Designing a minibinder against a Tox-REase-7 domain-containing protein

The target is a Tox-REase-7 domain-containing protein from Skermanella stibiiresistens, possibly just one domain of it.

Target sequence: MTVSLNKRFGDAFEAAALSAIRSVVKKTRSYSHALRRITYPDARTDTFLAEVKSGAEVTLTPQIAAQLSIAKEEGLLYYLVVNMQTQVAPEVLARISSHAPSGAEGVAKGMVVRFETSSGKFFRY

The starting design, an 84-residue minibinder: MSEKIKERIRRSFRYIRKSLKELKESNRIFVYSEMINLLSKMKANGADPEDIKEQAEFAEKVDEGKPSGEDLKKLAEIVKKFLS

Predicted structure:
């Protein structure tokens, strides 16, 4: 599969998923003080960050680590949105689910969700 | 309870209220997740256990697709009481 074809599938999936998530600001420049890293989460609201990945496998990257750090710093939930076939590495699942509830500074639990473009529905991973 | 915590709870409630007015299959899981996280944050900050129980019941109704306006009014009262 060519790079152009993969990019088109990924862009279409992202657009559909983001359209289904209401009330978001897309590609907001965000900074992790702990990791000294700029990232652009695919979606942001007053209460959460979200990243959309359409690949076959999602592993722990500096981008995801920075977004989790930002969510912790800013008291936001974190969502990772994947397609129905994506396999999410256990360490990514663990990092997102260990966003354990704490006081005011804590982010409650985030989650990995699947998005099915044909139905427009999200499912628990 | 700090003003930072109160503001986070206000933001969470505003998102839930707005989203429930336009509840669809496409946003249900995010609304449910926000409701669970709201009650968890309120519980961690000393909310009345009976109010938390009512919030959990309402969250389950949203997950099942049967929310009511009366349930939303009850949630609003619980949040207002907690923030007062």
């Amino acid at each position: 599969m060519t790079v152009s074809l993969n990019k088109r599938f990924g862009d279409a999936f992202e657009a559909a998923a983001l359209s289904a998530i209401r009330s978001v600001v897309k590609k907001t420049r965000s900074y992790s003080h702990a990791l000294r890293r700029i990232t652009y989460p695919d979606a942001r609201t007053d209460t959460f960050l979200a990243e959309v990945k359409s690949g076959a496998e999602v592993t722990l990257t500096p981008q995801i680590a920075a977004q989790l750090s930002i969510a912790k710093e800013e008291g936001l939930l974190y969502y990772l949105v994947v397609n129905m076939q994506t396999q999410v590495a256990p360490e990514v699942l663990a990092r997102i689910s260990s966003h354990a509830p704490s006081g005011a500074e804590g982010v409650a639990k985030g989650m990995v969700v699947r998005f099915e473009t044909s139905s427009g529905k999200f499912f628990r991973y | 309870m700090s003003e930072k915590i109160k503001e986070r709870i206000r933001r969470s409630f505003r998102y839930i209220r707005k989203s429930l007015k336009e509840l669809k299959e496409s946003n249900r899981i995010f609304v449910y997740s926000e409701m669970i996280n709201l009650l968890s944050k309120m519980k961690a900050n000393g909310a009345d256990p009976e109010d938390i129980k009512e919030q959990a019941e309402f969250a389950e109704k949203v997950d099942e697709g049967k929310p009511s306006g009366e349930d939303l009014k009850k949630l609003a009262e619980i949040v207002k009481k907690f923030l007062s």

Nothing here has been tested at the bench; structures and effects on binding are all a model's predictions.

The binder lays its second helix across the target's strands. Its Ile29 rests on target Met111 and Arg124, and its Phe30 on target Ile21, Tyr79 and Phe122. Binder Ser33 and Glu34 hydrogen-bond to target Tyr79 and Thr47, respectively. Helix 1 meets target Asp46 and Phe48, while Asp63 in helix 3 forms a salt bridge with target Arg124. Each step makes one swap in the incumbent, the best binder so far.

Step 1. With valine in place of Asn37 in helix 2, the design ranks worse. Both side chains touch target Leu77, but valine trades target Ala108 for Thr47. A polar amide may suit the loop around Ala108 better.

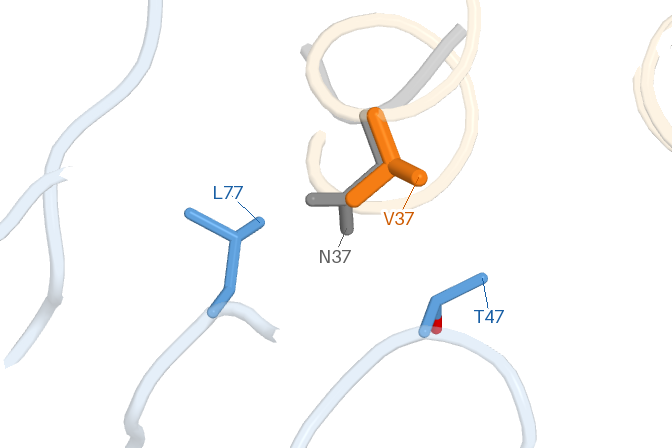
Valine (orange) in place of Asn37 (gray, from the old binder laid onto the new pose), with target Thr47 and Leu77 in blue. These views use one predicted model apiece and draw its polar contacts as dashes; a bond that most other predictions lack is treated as absent in the text.

Step 2. Glutamate goes in place of Asn27, early in helix 2, and predicted affinity rises. Asparagine only grazes target Arg22, whereas glutamate lies against it, forms a salt bridge and hydrogen-bonds to its backbone. Binder Glu22 exchanges its own bridge to that arginine for a backbone hydrogen bond. Position 27 seems well placed for a negative charge, and the swap is kept.

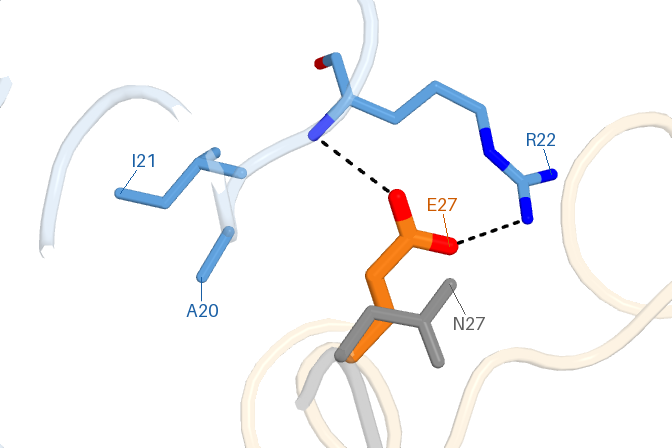
Glutamate in place of Asn27, with target Ala20, Ile21 and Arg22.

Step 3. Alanine in place of Arg8 in helix 1 comes out far behind in the prediction. A faint contact with target Gly75 disappears, and binder Lys41 leaves target Ala104. These small losses do not explain so large a drop.

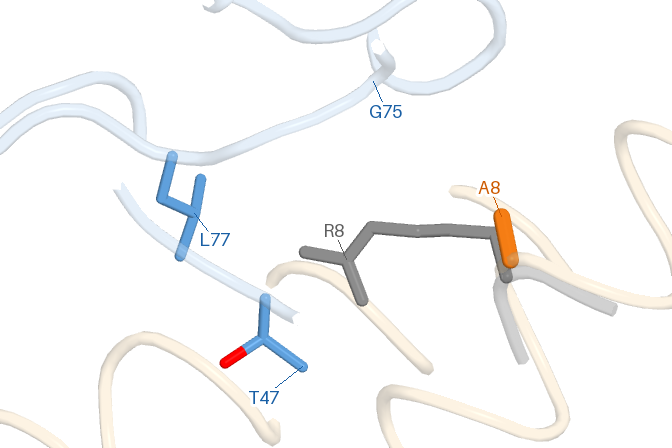
Alanine in place of Arg8, with target Thr47, Gly75 and Leu77.

Step 4. Arginine in place of Glu34 in helix 2 ranks far worse. The hydrogen bond to target Thr47 gives way to glancing contacts with Thr47 and Asp46. The binder shifts, and its Ser26 loses target Ala20 and Phe122. Arginine may be too long for this site.

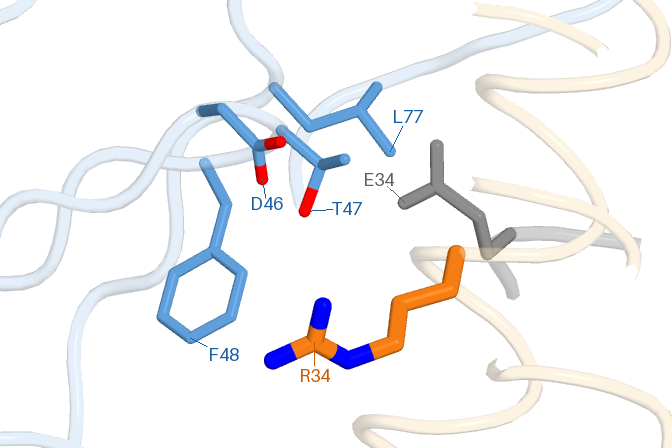
Arginine in place of Glu34, with target Asp46, Thr47, Phe48 and Leu77.

Step 5. With phenylalanine in place of Tyr15 in helix 1, predicted affinity falls sharply. Only a hydroxyl is removed, yet the ring loses target Phe48, the pose moves, and two hydrogen bonds to target Arg22 vanish. The hydroxyl may help seat the binder, though it has no evident bonding partner on the target.

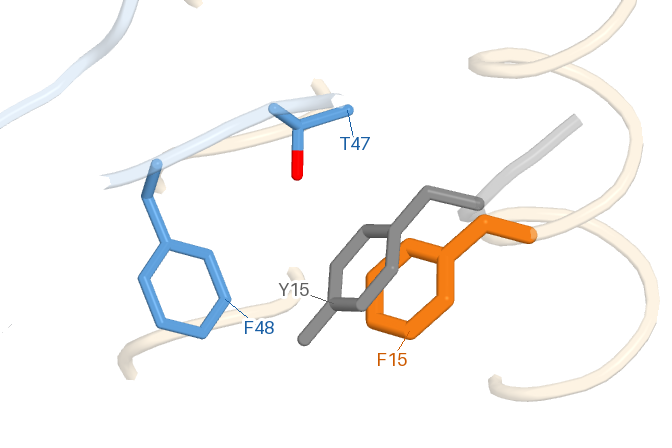
Phenylalanine in place of Tyr15, with target Thr47 and Phe48.

Step 6. Alanine in place of Ile29 in helix 2 ranks far worse. Isoleucine lies against target Met111 and Arg124; with alanine, the binder cannot be placed reliably. A methyl group is probably too small to cover this patch.

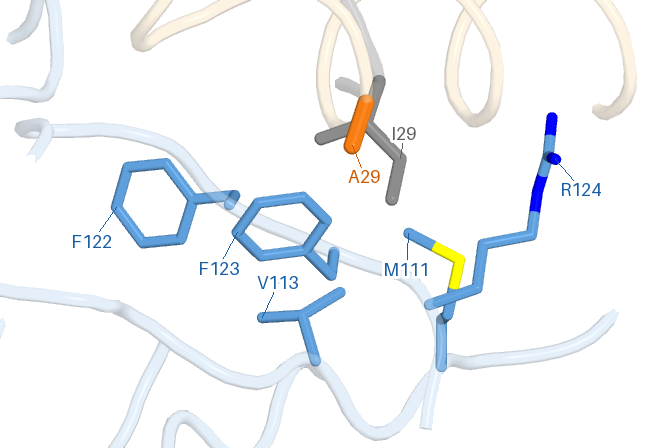
Alanine in place of Ile29, with target Met111, Phe122 and Arg124.

Step 7. Putting valine in place of Phe30 leaves the design far behind in the prediction. The ring reaches from helix 2 to target Ile21, Tyr79 and Phe122, and without it the pose becomes uncertain. This suggests that it serves as a hydrophobic anchor.

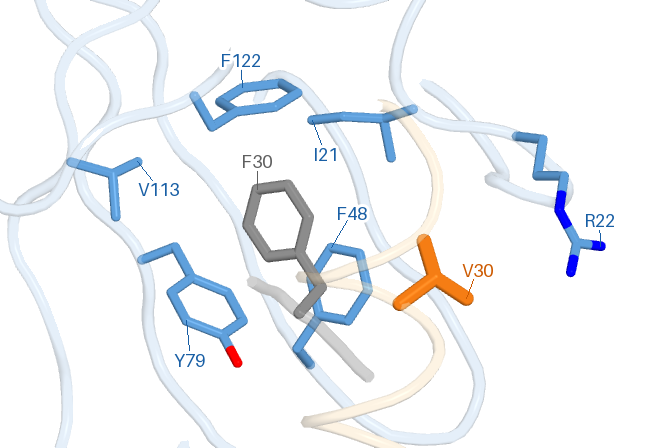
Valine in place of Phe30, with target Ile21, Tyr79 and Phe122.

Step 8. Lysine in place of Arg14 in helix 1 ranks worse. The charge is unchanged, and neither side chain holds a lasting contact with the target. Binder Glu22 and Glu27 lose their hydrogen bonds to target Arg22, for no obvious local reason.

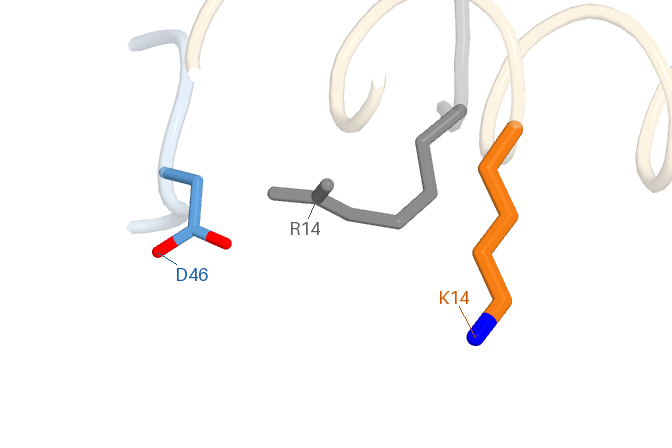
Lysine in place of Arg14, with target Asp46.

Step 9. Histidine in place of Ser33 in helix 2 comes out ahead in the prediction. Serine reaches only target Tyr79. Histidine gives up the hydrogen bond there but spreads over target Leu77, Tyr79 and Met111 and bonds to the backbone of target Lys109. Its ring probably helps by covering more surface while still satisfying a polar partner. This design becomes the incumbent.

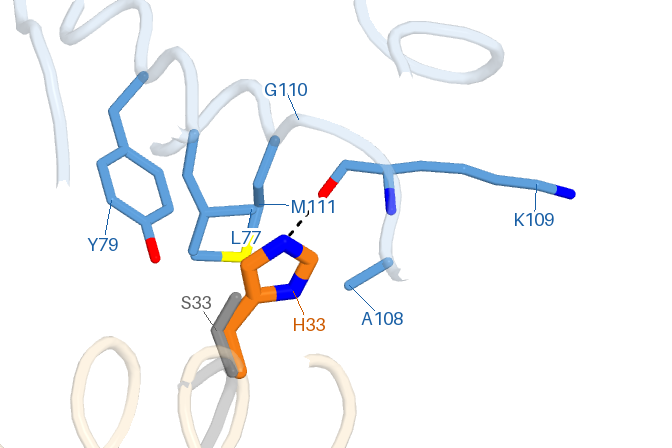
Histidine in place of Ser33, with target Leu77, Tyr79, Lys109 and Met111.

Step 10. With valine in place of Arg8, predicted affinity falls. In this incumbent the arginine rests on target Gly75 and hydrogen-bonds to the backbone of target Ser102. Valine merely brushes Gly75, so it, like alanine, may lack the necessary reach and polar tip.

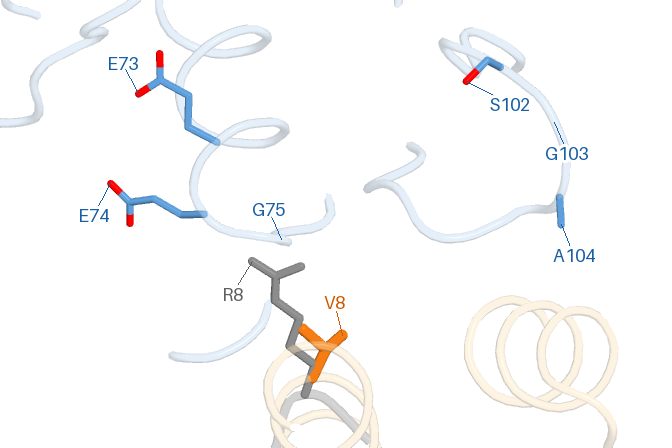
Valine in place of Arg8, with target Gly75 and Ser102.

Step 11. Leucine in place of Glu27 ranks worse. It sits against target Ile21 and Arg22 but can make neither glutamate's salt bridge nor its hydrogen bond. Since neutral asparagine also trails glutamate, charge pairing seems to matter here.

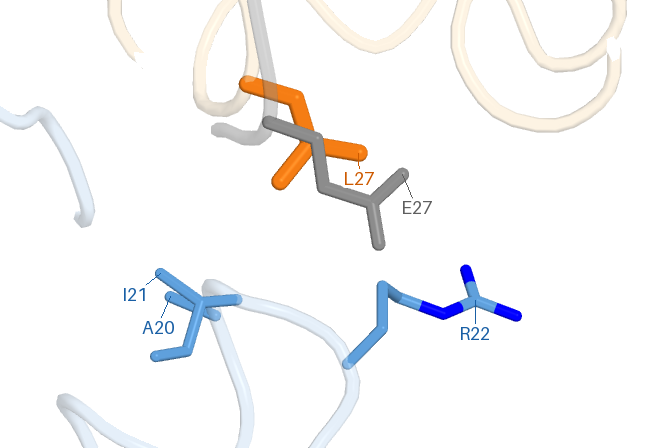
Leucine in place of Glu27, with target Ala20, Ile21 and Arg22.

Step 12. Arginine in place of Glu34, now beside binder His33, comes out behind in the prediction. The side chain moves from target Thr47 to Phe48, while binder Arg8 loses target Gly75 and binder Glu27 its bond to the target Arg22 backbone. Arginine again appears to unsettle other contacts.

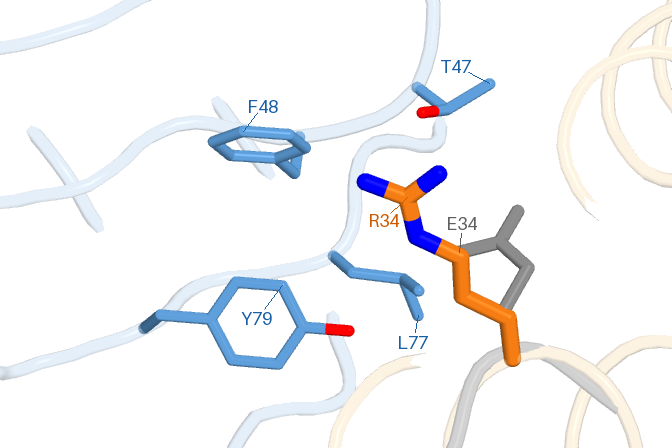
Arginine in place of Glu34, with target Thr47, Phe48, Leu77 and Tyr79.

Step 13. Tyrosine goes in place of Lys41, late in helix 2, and predicted affinity falls. Lysine touches target Val107, whereas tyrosine meets target Gly103 and Ala104. Binder Arg8 and Ser26 lose their packing against target Gly75 and Ala20, which may outweigh the new loop contacts.

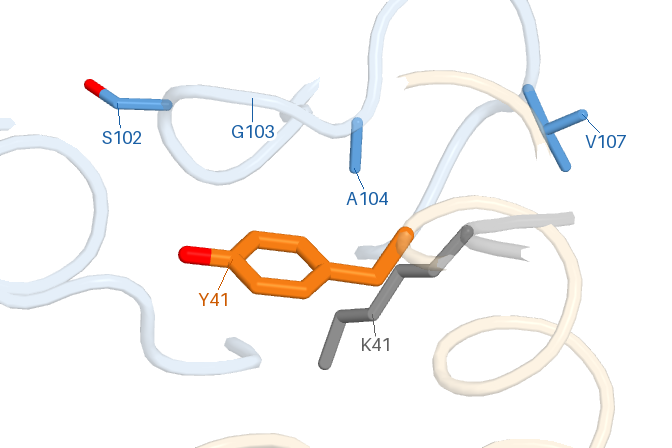
Tyrosine in place of Lys41, with target Gly103, Ala104 and Val107.

Step 14. Histidine in place of Glu34 ranks far better. By now glutamate only leans on target Thr47. Histidine hydrogen-bonds to target Thr47 and Tyr79 and nestles against both and Leu77. Elsewhere, binder Arg11 gains target Asp46, though binder Glu27 loses its hydrogen bond to the target backbone. A compact polar ring seems to match this mixture of hydroxyls and hydrocarbon, and the swap is carried forward.

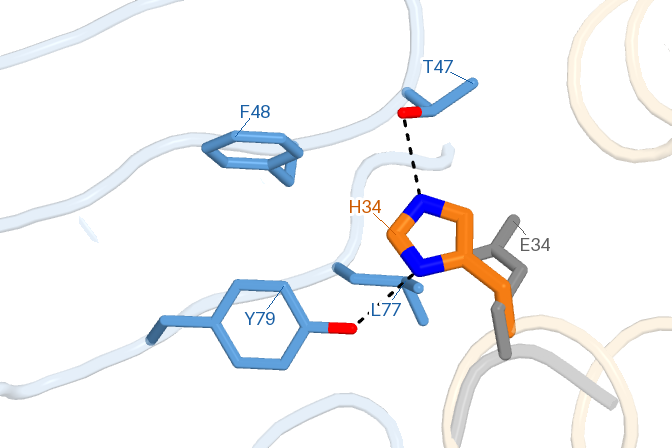
Histidine in place of Glu34, with target Thr47, Phe48, Leu77 and Tyr79.

Step 15. With leucine in place of Tyr15, predicted affinity falls steeply. Tyrosine now just skims target Thr47 and Phe48. Leucine settles on Thr47, and binder His34 stops packing there. Competition is possible, but phenylalanine also fared badly, so tyrosine may have a role that its contacts do not reveal.

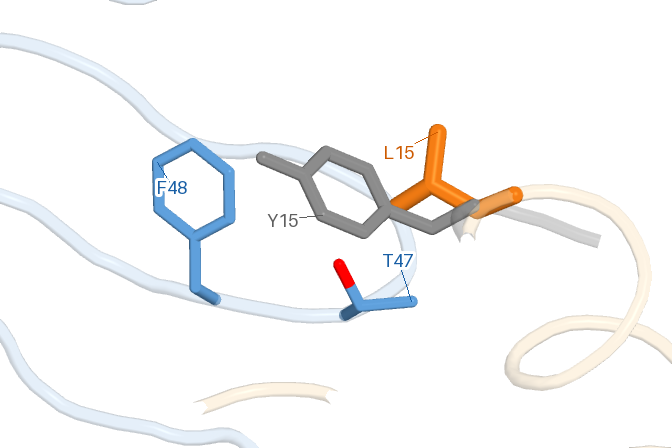
Leucine in place of Tyr15, with target Thr47 and Phe48.

Step 16. Valine in place of Phe30, tried on the new incumbent, ranks far worse. The ring now spans target Ile21, Tyr79, Met111, Val113 and Phe122; valine retains only Ile21 and Tyr79. Even with both histidines present, an underfilled pocket appears costly.

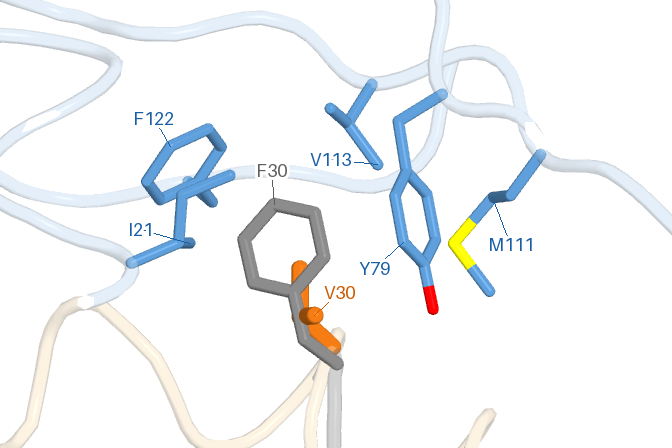
Valine in place of Phe30, with target Ile21, Tyr79, Met111, Val113 and Phe122.

Step 17. Leucine in place of Phe30 comes out far behind in the prediction. It exchanges target Met111 and Val113 for Phe48 and Val81 as the binder shifts, and binder Ile29 loses target Arg124. The pocket seems to need a flat aromatic shape as well as hydrophobicity.

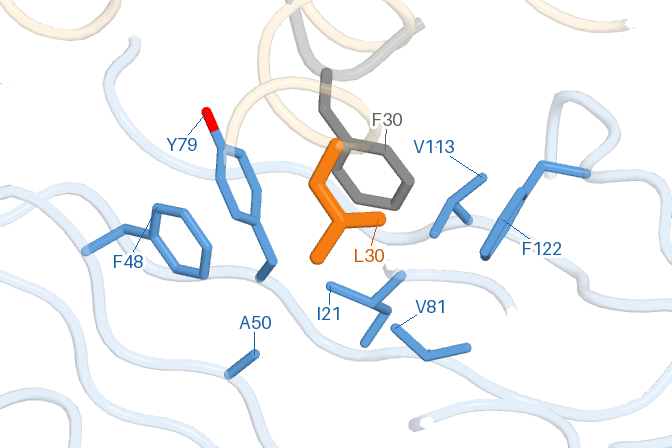
Leucine in place of Phe30, with target Ile21, Phe48, Tyr79, Val81 and Phe122.

Step 18. With lysine in place of Ile29, the design ranks far worse. Packing against target Met111 and Arg124 is lost, and a positive charge now sits near that arginine, probably repelling it.

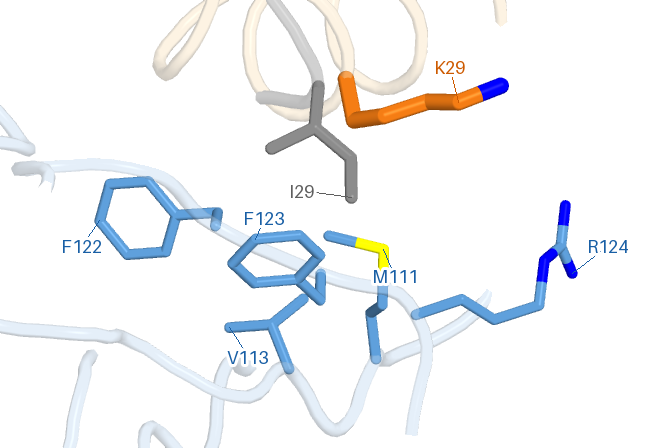
Lysine in place of Ile29, with target Met111 and Arg124.

The best design is the incumbent from step 14, which carries Glu27, His33 and His34. It ranks far better than the start, and its interface is predicted with confidence.

Final sequence: MSEKIKERIRRSFRYIRKSLKELKESERIFVYHHMINLLSKMKANGADPEDIKEQAEFAEKVDEGKPSGEDLKKLAEIVKKFLS

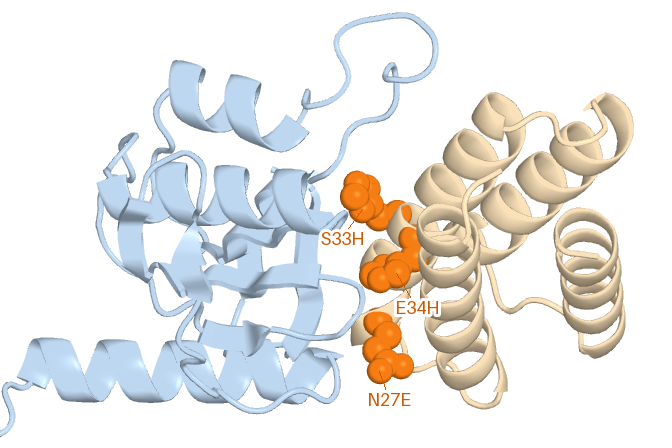
The final complex, with the target pale blue, the binder pale orange and side chains that differ from the start as orange spheres.

The predictions favor an interface carried by binder helix 2. At its center they want phenylalanine at 30 in the target's hydrophobic pocket and isoleucine at 29 against target Met111 and Arg124. Around these they prefer an acid at 27 to pair with target Arg22, and histidines at 33 and 34 that both pack and hydrogen-bond near target Leu77 and Tyr79.

They also favor keeping binder Arg8, Arg14, Tyr15, Asn37 and Lys41, although few alternatives were tried. The swaps to avoid are those that shrink positions 29 or 30 or put a long, positively charged side chain at 29 or 34. Even a residue with only faint contacts can be costly to replace.